The target is a glyoxalase/bleomycin resistance/extradiol dioxygenase family protein from Alphaproteobacteria: MSEPLAASHTAPKFAAANPGALANWYEAMLGFPHKAIFEDGAYAIVRRGDLTLHFWQCRDRKIAENTACYTELRSVSDLNALHAEWFARAQQSGFHPGRIEPEPQDQTGHGMREFHVWDPAGNLIGFGANLET

The starting design is a 63-residue minibinder: MISAEDFVLLYGSAEDLLAEFKEVVENSTNKEYALEVAEAIYESLKENDPEALPEYEEIAKSI

Structure prediction before any mutation:
């Protein structure tokens, strides 16, 4: 058997025409309190709790539109609370730029409650929680 | 809401910017924000992509 990796986390890398502007969107709309912008805005990192995302500069929107990650939350209660927070914010500001599904859906085929967010660049984050949590 | 300047910076082409501007105009209940975004887009297109201004003007009429 192999030894466990001594890694602390994995961070998805999302494409953006302007990583700094995208980081501002995550801060303002999704409440990511930690933001670092590098390379005169050509690279950025955002973090909220255990979710860290990296943004790299790519002007081809089709790359972002085909980039996704999935984040599992600790419980259905946490998932519902996060969705309610973000949907309320989206209702205040409209859904643009960016999009959130209006309600979580139960995916009985794999036992998860899920919803999806698309950022303004087109990157997709799926959020889910095990229905038995 | 993000600033109008950041809205312009989010998109890497005039085509993408105008597609998103159209969504703002068609779906937003915030006319003041739509006007701020429209002004920032106009200045960017005037400087960087003036051939896109006719399409911009068609979208902006709907504000």
């Amino acid at each position: 058997m192999s030894e466990p990796l001594a890694a602390s986390h994995t961070a998805p890398k999302f494409a953006a025409a302007n990583p700094g502007a995208l980081a501002n969107w995550y801060e303002a709309m999704l409440g990511f309190p930690h933001k670092a912008i590098f390379e005169d805005g050509a690279y950025a990192i955002v973090r909220r709790g255990d979710l860290t995302l990296h943004f790299w500069q790519c002007r081809d929107r089709k790359i972002a539109e085909n980039t996704a990650c999935y984040t599992e939350l600790r419980s259905v209660s946490d998932l519902n609370a996060l969705h309610a927070e973000w949907f309320a914010r989206a209702q205040q500001s409209g859904f643009h730029p960016g999009r959130i599904e209006p309600e979580p859906q139960d995916q009985t085929g794999h036992g998860m409650r899920e919803f999806h967010v698309w950022d303004p660049a087109g990157n997709l984050i799926g959020f889910g929680a095990n229905l038995e949590t | 809401m993000i600033s109008a300047e950041d809205f312009v910076l989010l998109y890497g082409s005039a085509e993408d910017l105008l597609a998103e501007f159209k969504e703002v105009v068609e779906n937003s209940t915030n006319k003041e924000y739509a006007l701020e975004v429209a002004e920032a887009i106009y200045e960017s297109l005037k400087e960087n992509d003036p051939e896109a201004l006719p399409e911009y003007e068609e979208i902006a009429k709907s504000i």

All structures here, and all gains or losses in binding, are computed rather than measured.

The site includes the target's helical residues Ala21, Leu22, Asn24 and Trp25, a stretch from Ser93 to Pro97, and nearby Asn18, Arg59, Arg61 and Pro120. At the start, the binder's Met1 rests on Ser93, and its Ile2 on Trp25 and Pro97. From its first helix, Asp6 hydrogen-bonds to Asn24, Phe7 meets Pro97, Leu9 meets Asn18, and Leu10 lies against Ala21, Leu22 and Pro120. In the following loop, Tyr11 touches Arg61 and Pro120, and the Gly12 backbone hydrogen-bonds to Arg59. The second helix brings Asp16 and Glu20 to Arg61, with Glu20 forming a salt bridge.

## Round 1: Glu57

Leucine in place of the binder's Glu57 is predicted to destabilize the complex severely. Neither side chain at this fourth-helix position has a stable contact with the target, and the only interface loss is between binder Asp16 and target Arg61. The contacts do not account for so large an effect. The starting design remains the running best.

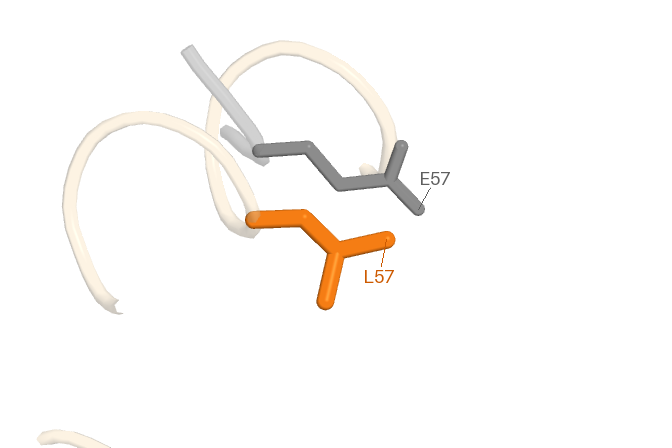
Leucine replaces Glu57 with no target residue near enough to draw; close-ups show the old side chain in gray, the new in orange and target residues in blue. Only one of the repeated predictions is pictured each time, with dashes for its possible hydrogen bonds; the text goes by what most predictions agree on, which may be fewer bonds.

## Round 2: Leu10 and Tyr11

With arginine in place of Leu10 and histidine in place of Tyr11, affinity is expected to fall sharply. The variant cannot be placed reliably on the target, so its contacts are unknown. Arginine brings a charge to where leucine met the target's nonpolar Ala21, Leu22 and Pro120, a plausible mismatch, but histidine also shrinks the ring that reached Arg61 and Pro120. Neither is kept.

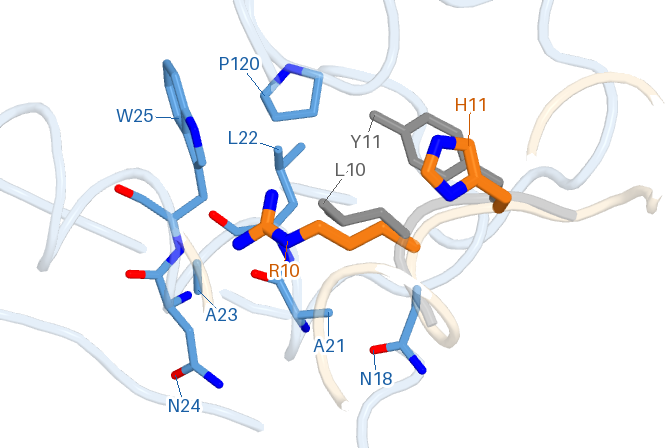
Arg10 and His11, laid onto the earlier pose, near target Ala21, Leu22 and Pro120.

## Round 3: Asp16 and Glu20

Leucine in place of Asp16, together with arginine in place of Glu20, is predicted to destabilize the complex greatly. Again no dependable binding arrangement emerges. Both original second-helix acids touched the target's Arg61, so removing them and adding a positive charge may turn attraction into repulsion. The pair is dropped.

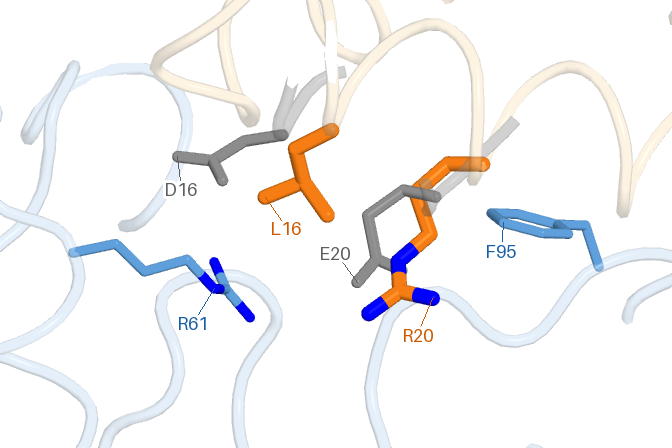
Leu16 and Arg20, with target Arg61 and Phe95.

## Round 4: Gly12 and Glu43

Alanine in place of Gly12 and lysine in place of Glu43 are together expected to enhance affinity. Ala12 preserves the loop's backbone hydrogen bond to the target's Arg59 and now also packs against that residue, while position 43, in the third helix, stays clear of the interface. Target Arg61 loses its contacts with Tyr11 and Asp16 and its salt bridge with Glu20. The added methyl group is a plausible source of the gain, though the charge reversal at 43 could contribute. Both enter the running best.

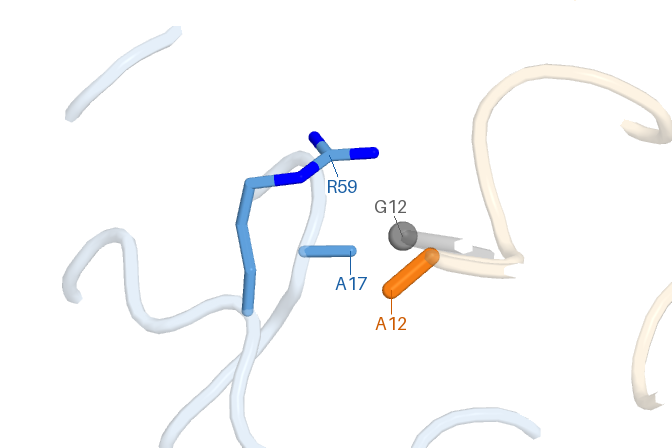
Alanine in place of Gly12, beside target Ala17 and Arg59.

## Round 5: Leu9 and Ser28

Tyrosine in place of Leu9 with aspartate in place of Ser28 is expected to reduce affinity considerably. Tyr9 meets the target's Asn18 just as leucine did, gaining no partner for its extra bulk. Ser28, in the loop after the second helix, grazed target Ser93, Gly94 and Phe95, whereas aspartate makes no lasting contact. A negative charge may sit poorly near backbone carbonyls there, but the cause is unresolved. Both are discarded.

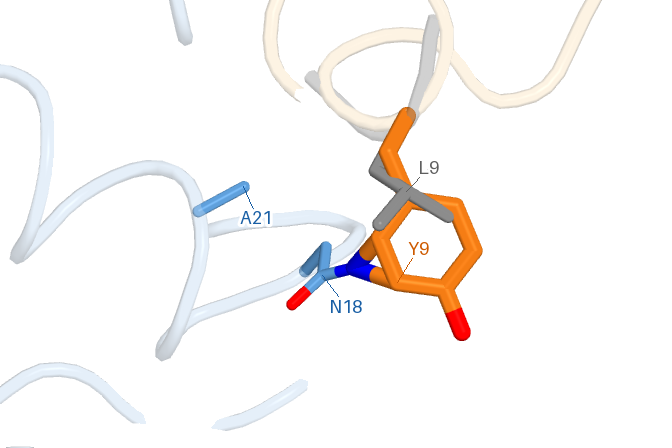
Tyrosine in place of Leu9, with target Asn18 and Ala21.

## Round 6: Ser62

Leucine in place of Ser62 is predicted to stabilize the complex. This fourth-helix position has no persistent target contact before or after. Elsewhere, binder Thr29 gains a backbone-to-backbone hydrogen bond with target Gly94, and binder Val37 settles against Phe95. The effect appears indirect, perhaps through leucine's greater helix propensity or better packing within the binder. Leu62 joins the running best.

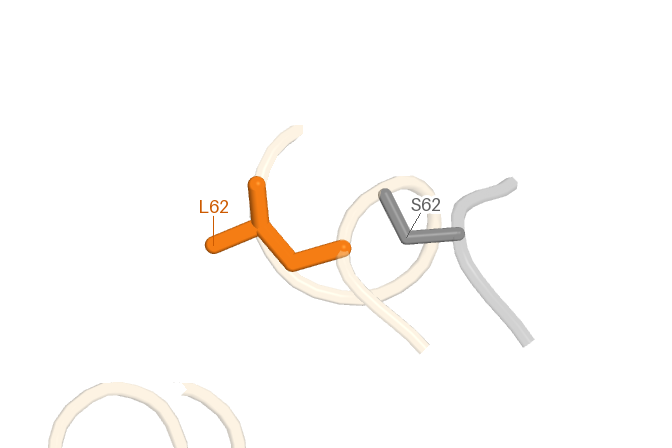
Leucine in place of Ser62, with no target residue close enough to draw.

## Round 7: Leu10

A large loss of affinity is expected from valine in place of Leu10. The shorter side chain still touches the target's Ala21 and Pro120 but misses Leu22, and the binder shifts. New contacts form with target Asn18, His96 and Arg99, while binder Phe7 leaves Pro97, Ala12 stops packing on Arg59 and Thr29 loses its bond to Gly94. Leucine's reach seems to help seat the whole binder, and it stays.

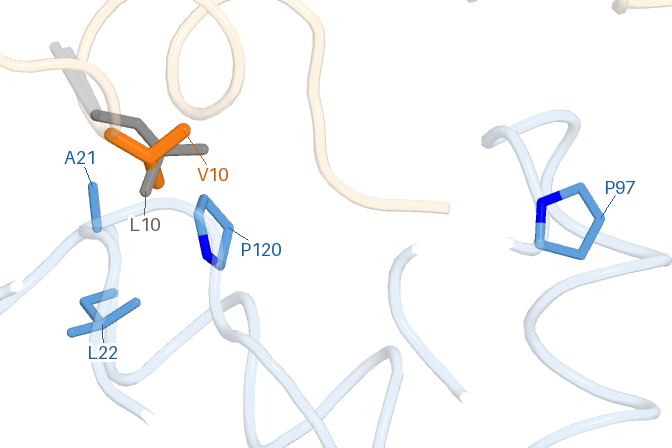
Valine in place of Leu10, among target Ala21, Leu22, Pro97 and Pro120.

## Round 8: Ala12 and Val24

Methionine in place of Ala12 plus threonine in place of Val24 is predicted to destabilize the complex markedly. Met12 extends beyond the target's Arg59 to Ala16, Ala17 and Arg61. However, the second helix loses Val24's packing on target Phe95, His96 and Pro97, and the Phe7 contact with Phe95 and Thr29 bond to Gly94 also go. Threonine swaps a methyl for a hydroxyl, which may suit this largely nonpolar surface poorly, although methionine could also crowd its loop. Neither is retained.

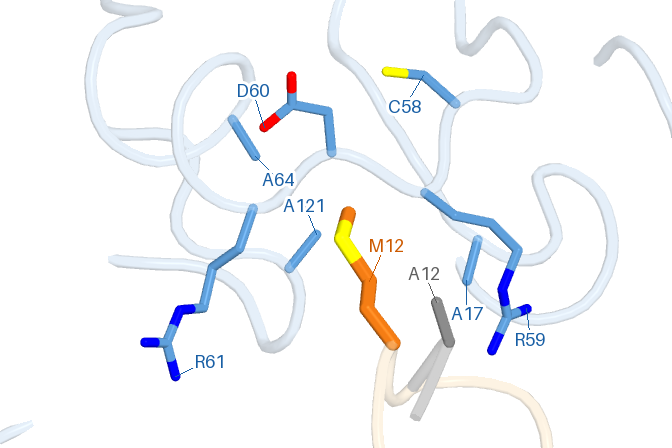
Methionine in place of Ala12, near target Ala17, Arg59 and Arg61.

## Round 9: Asp6 and Val25

Asparagine in place of Asp6 and isoleucine in place of Val25 are predicted to stabilize the complex. Asn6 keeps the packing on target Ala21 and Asn24 and the hydrogen bond to Asn24, and adds a bond to Ala21's backbone. Unlike a carboxylate, its amide can donate to a carbonyl, which may explain the gain. Ile25, in the second helix, only brushes Phe95, as valine did, but its share cannot be separated. Binder Glu20 gains packing on Arg61, while Leu9 leaves Asn18. Both substitutions pass into the running best.

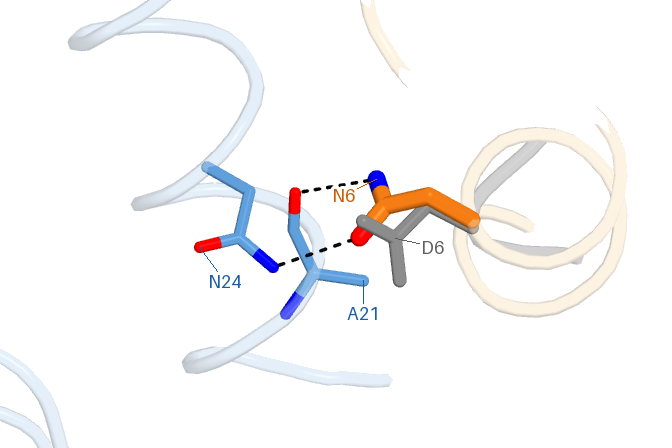
Asparagine in place of Asp6, with target Ala21 and Asn24.

## Round 10: Leu10 and Val24

Methionine in place of Leu10 and tyrosine in place of Val24 are expected to reduce affinity steeply. Met10 trades the target's Leu22 for Pro97. Tyr24 holds only His96 of valine's partners, and binder Phe7 and Phe21 both come off Phe95. Tyrosine may be too bulky to let its neighbors close around that ring, though either substitution could be responsible. The running best is unchanged.

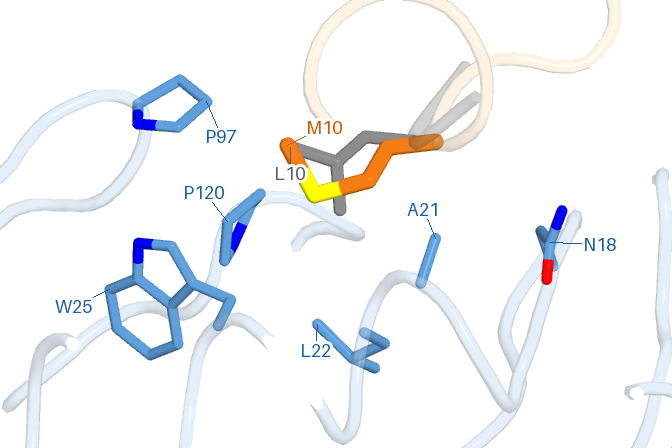
Methionine in place of Leu10, near target Ala21, Leu22, Pro97 and Pro120.

## Round 11: Leu10

Valine in place of Leu10, now on the updated running best, is predicted to destabilize the complex substantially. It again reaches target Ala21 and Pro120 but not Leu22. This time binder Glu20 loses its packing and salt bridge with Arg61, and Phe21 leaves Phe95. The distant losses differ from round 7 while the local one repeats, pointing to the Leu22 contact as important. Leucine is kept.

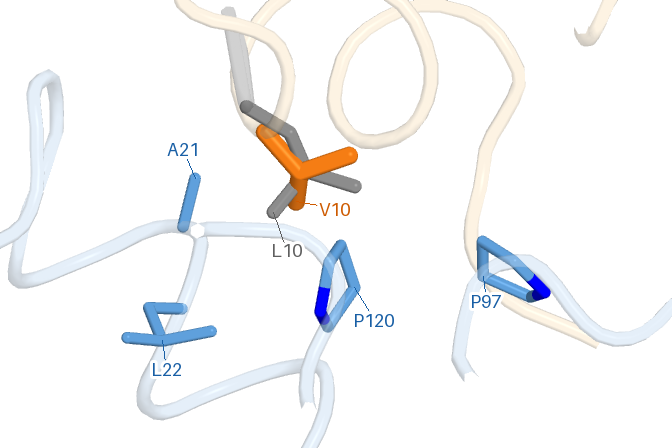
Valine in place of Leu10, with target Ala21, Leu22 and Pro120.

## Round 12: Ala34

Serine in place of Ala34 is expected to reduce affinity heavily. Alanine packs from the third helix onto the target's Phe95, and serine does not hold that contact. Binder Phe21 also leaves Phe95 and Glu20 releases Arg61, although Leu9 and Leu10 pick up Asn18 and Pro97, respectively. A hydroxyl is probably costly to bury against the ring, and serine is a weaker helix former. Ala34 remains.

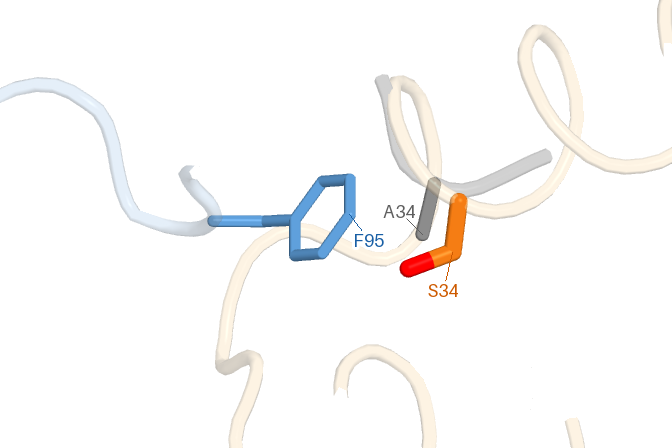
Serine in place of Ala34, beside target Phe95.

## Round 13: Ile2 and Leu10

The complex is predicted to be much less stable with histidine in place of Ile2 and tyrosine in place of Leu10. The more polar His2 gives up isoleucine's contact with target Trp25. Tyr10 adds Trp25 and Pro97 but loses Leu22, and binder Asn6 loses both its hydrogen bonds. The larger ring may push the first helix out of position, though His2 could share the blame. Both are set aside.

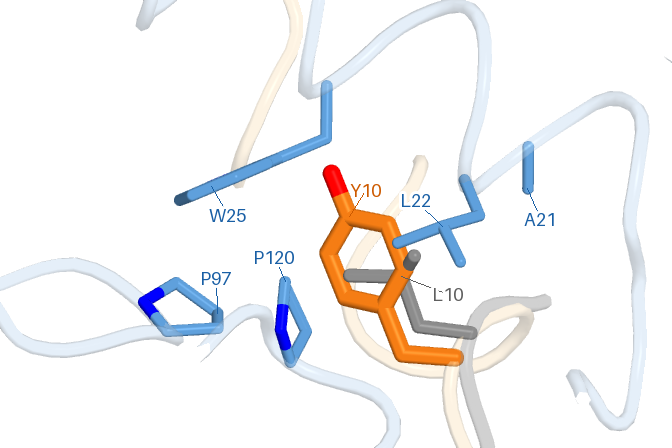
Tyrosine in place of Leu10, among target Ala21, Leu22, Trp25, Pro97 and Pro120.

## Round 14: Leu10 and Phe21

Isoleucine in place of Leu10 with aspartate in place of Phe21 is expected to reduce affinity drastically. The modelled placement is too uncertain to give contacts. Aspartate puts a charge where a second-helix ring met the target's Phe95, and isoleucine branches near the backbone, as valine does. Either could undermine the fit, and neither is adopted.

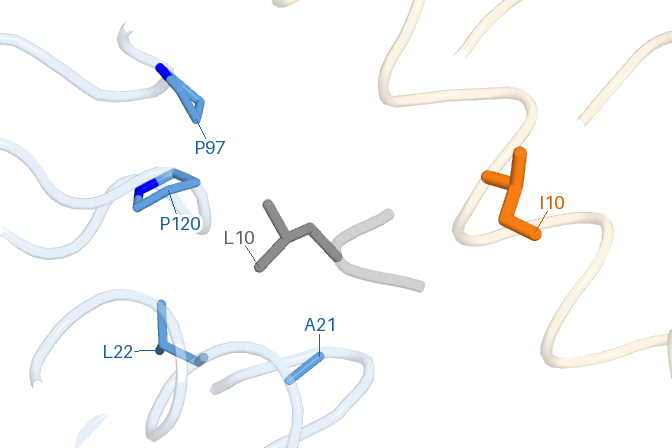
Isoleucine in place of Leu10, laid onto the earlier pose near target Ala21, Leu22 and Pro120.

## Round 15: Asp16 and Phe21

Asparagine in place of Asp16 and tyrosine in place of Phe21 leave predicted affinity about the same. Tyr21 preserves the ring contact with target Phe95. Asn16 packs on Arg61, which aspartate only skimmed, while binder Glu20 stops packing there. These conservative substitutions seem tolerated together, but the running best stands.

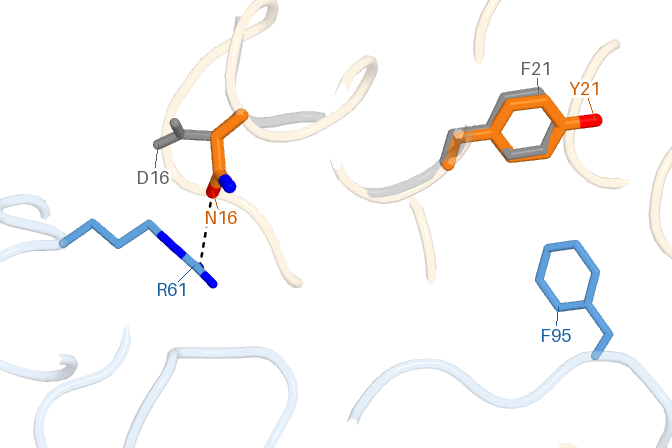
Asn16 and Tyr21, with target Arg61 and Phe95.

## Round 16: Met1 and Asn6

Threonine in place of Met1 and phenylalanine in place of Asn6 are predicted to destabilize the complex strongly. Thr1 exchanges packing on target Ser93 for a hydrogen bond to it. Phe6 still touches Asn24 but loses Ala21, and its ring can make neither of asparagine's hydrogen bonds. That loss is the likelier cause, though it is not isolated. The pair is not carried forward.

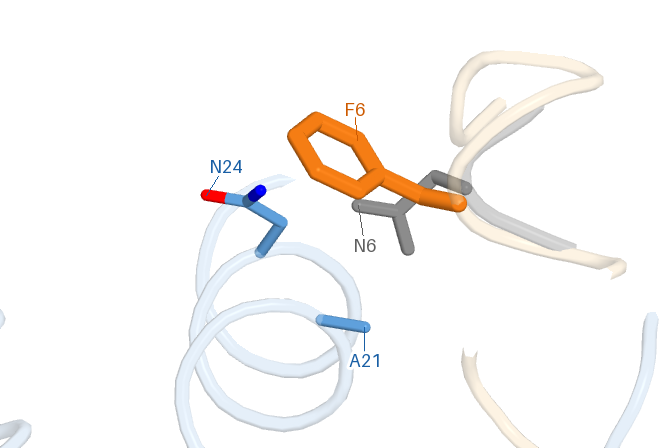
Phenylalanine in place of Asn6, with target Ala21 and Asn24.

## Round 17: Leu9 and Val37

Affinity is expected to drop a long way with arginine in place of Leu9 and glutamine in place of Val37. Local contacts hardly change: position 9 still skims target Asn18 and Ala21, and Gln37, in the third helix, still meets Phe95. Elsewhere, binder Tyr11 leaves Pro120, Ala12 loses its bond to Arg59 and Glu20 stops packing on Arg61. A polar amide may be a poorer partner for Phe95, but the contacts leave the cause open. Both are dropped.

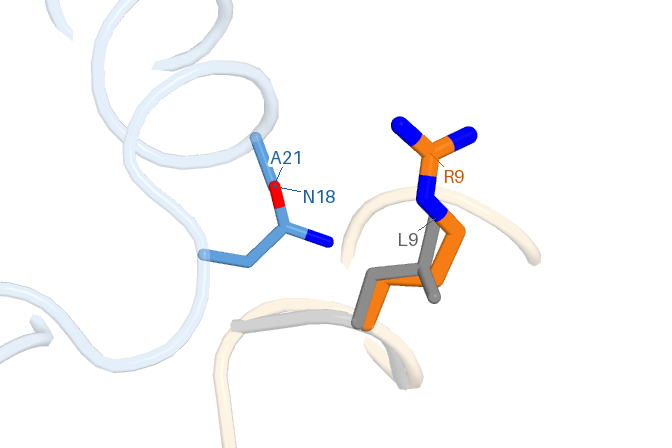
Arginine in place of Leu9, near target Asn18 and Ala21.

## Round 18: Ser28

Tryptophan in place of Ser28 is predicted to destabilize the complex by a wide margin. In the running best, serine hydrogen-bonds to the backbone of target Gly94. Tryptophan exchanges this for packing on Phe95, while binder Tyr11 and Glu20 lose Pro120 and Arg61, respectively. Together with round 5, this suggests the loop suits a small, neutral hydrogen-bond donor. Ser28 stays.

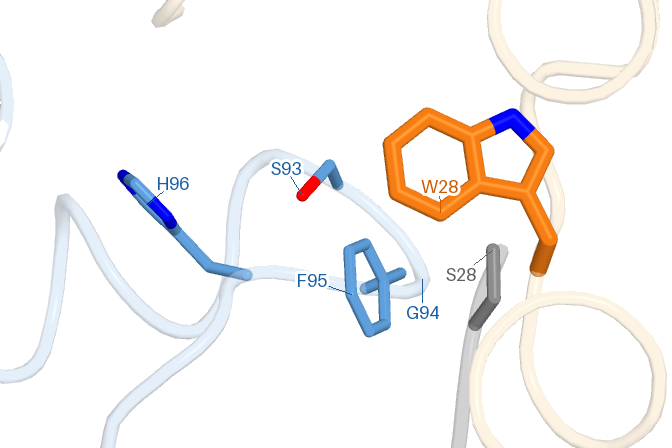
Tryptophan in place of Ser28, beside target Ser93, Gly94, Phe95 and His96.

## The resulting design

The best design overall comes from round 9 and carries Asn6, Ala12, Ile25, Lys43 and Leu62. Its interface is modelled with confidence, and it is expected to bind far more strongly than the starting design.

Its sequence is: MISAENFVLLYASAEDLLAEFKEVIENSTNKEYALEVAEAIYKSLKENDPEALPEYEEIAKLI

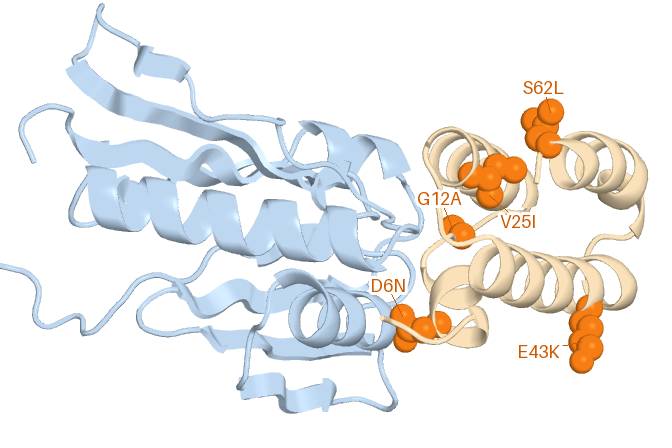
The final complex, with the target in pale blue, the binder in pale orange and side chains that differ from the start as orange spheres.

The predictions favor two nonpolar anchors. One is binder Leu10 against target Ala21, Leu22 and Pro120. Every replacement with a usable model loses Leu22, although only valine is tested alone. The other surrounds target Phe95 with binder Phe7, Phe21, Val24, Tyr33, Ala34 and Val37. Here the preference appears to be for a ring at 21 and compact nonpolar side chains at 24, 34 and 37, with the evidence clearest at 34.

Around these anchors, the models favor asparagine at binder position 6 for target Ala21 and Asn24, alanine at 12 beside Arg59, and glutamate at 20 facing Arg61, though round 4 improves even without that salt bridge. Serine at 28 and the backbones of Thr29 and Asn30 hydrogen-bond to target Gly94, and leucine at 62 seems to help from a distance.

The predictions argue against shortening Leu10, making the small side chains around Phe95 polar, and trading the hydrogen bonds at 6 or 28 for bulky rings. Distance from the target is no guarantee of safety either, as leucine at 57 shows.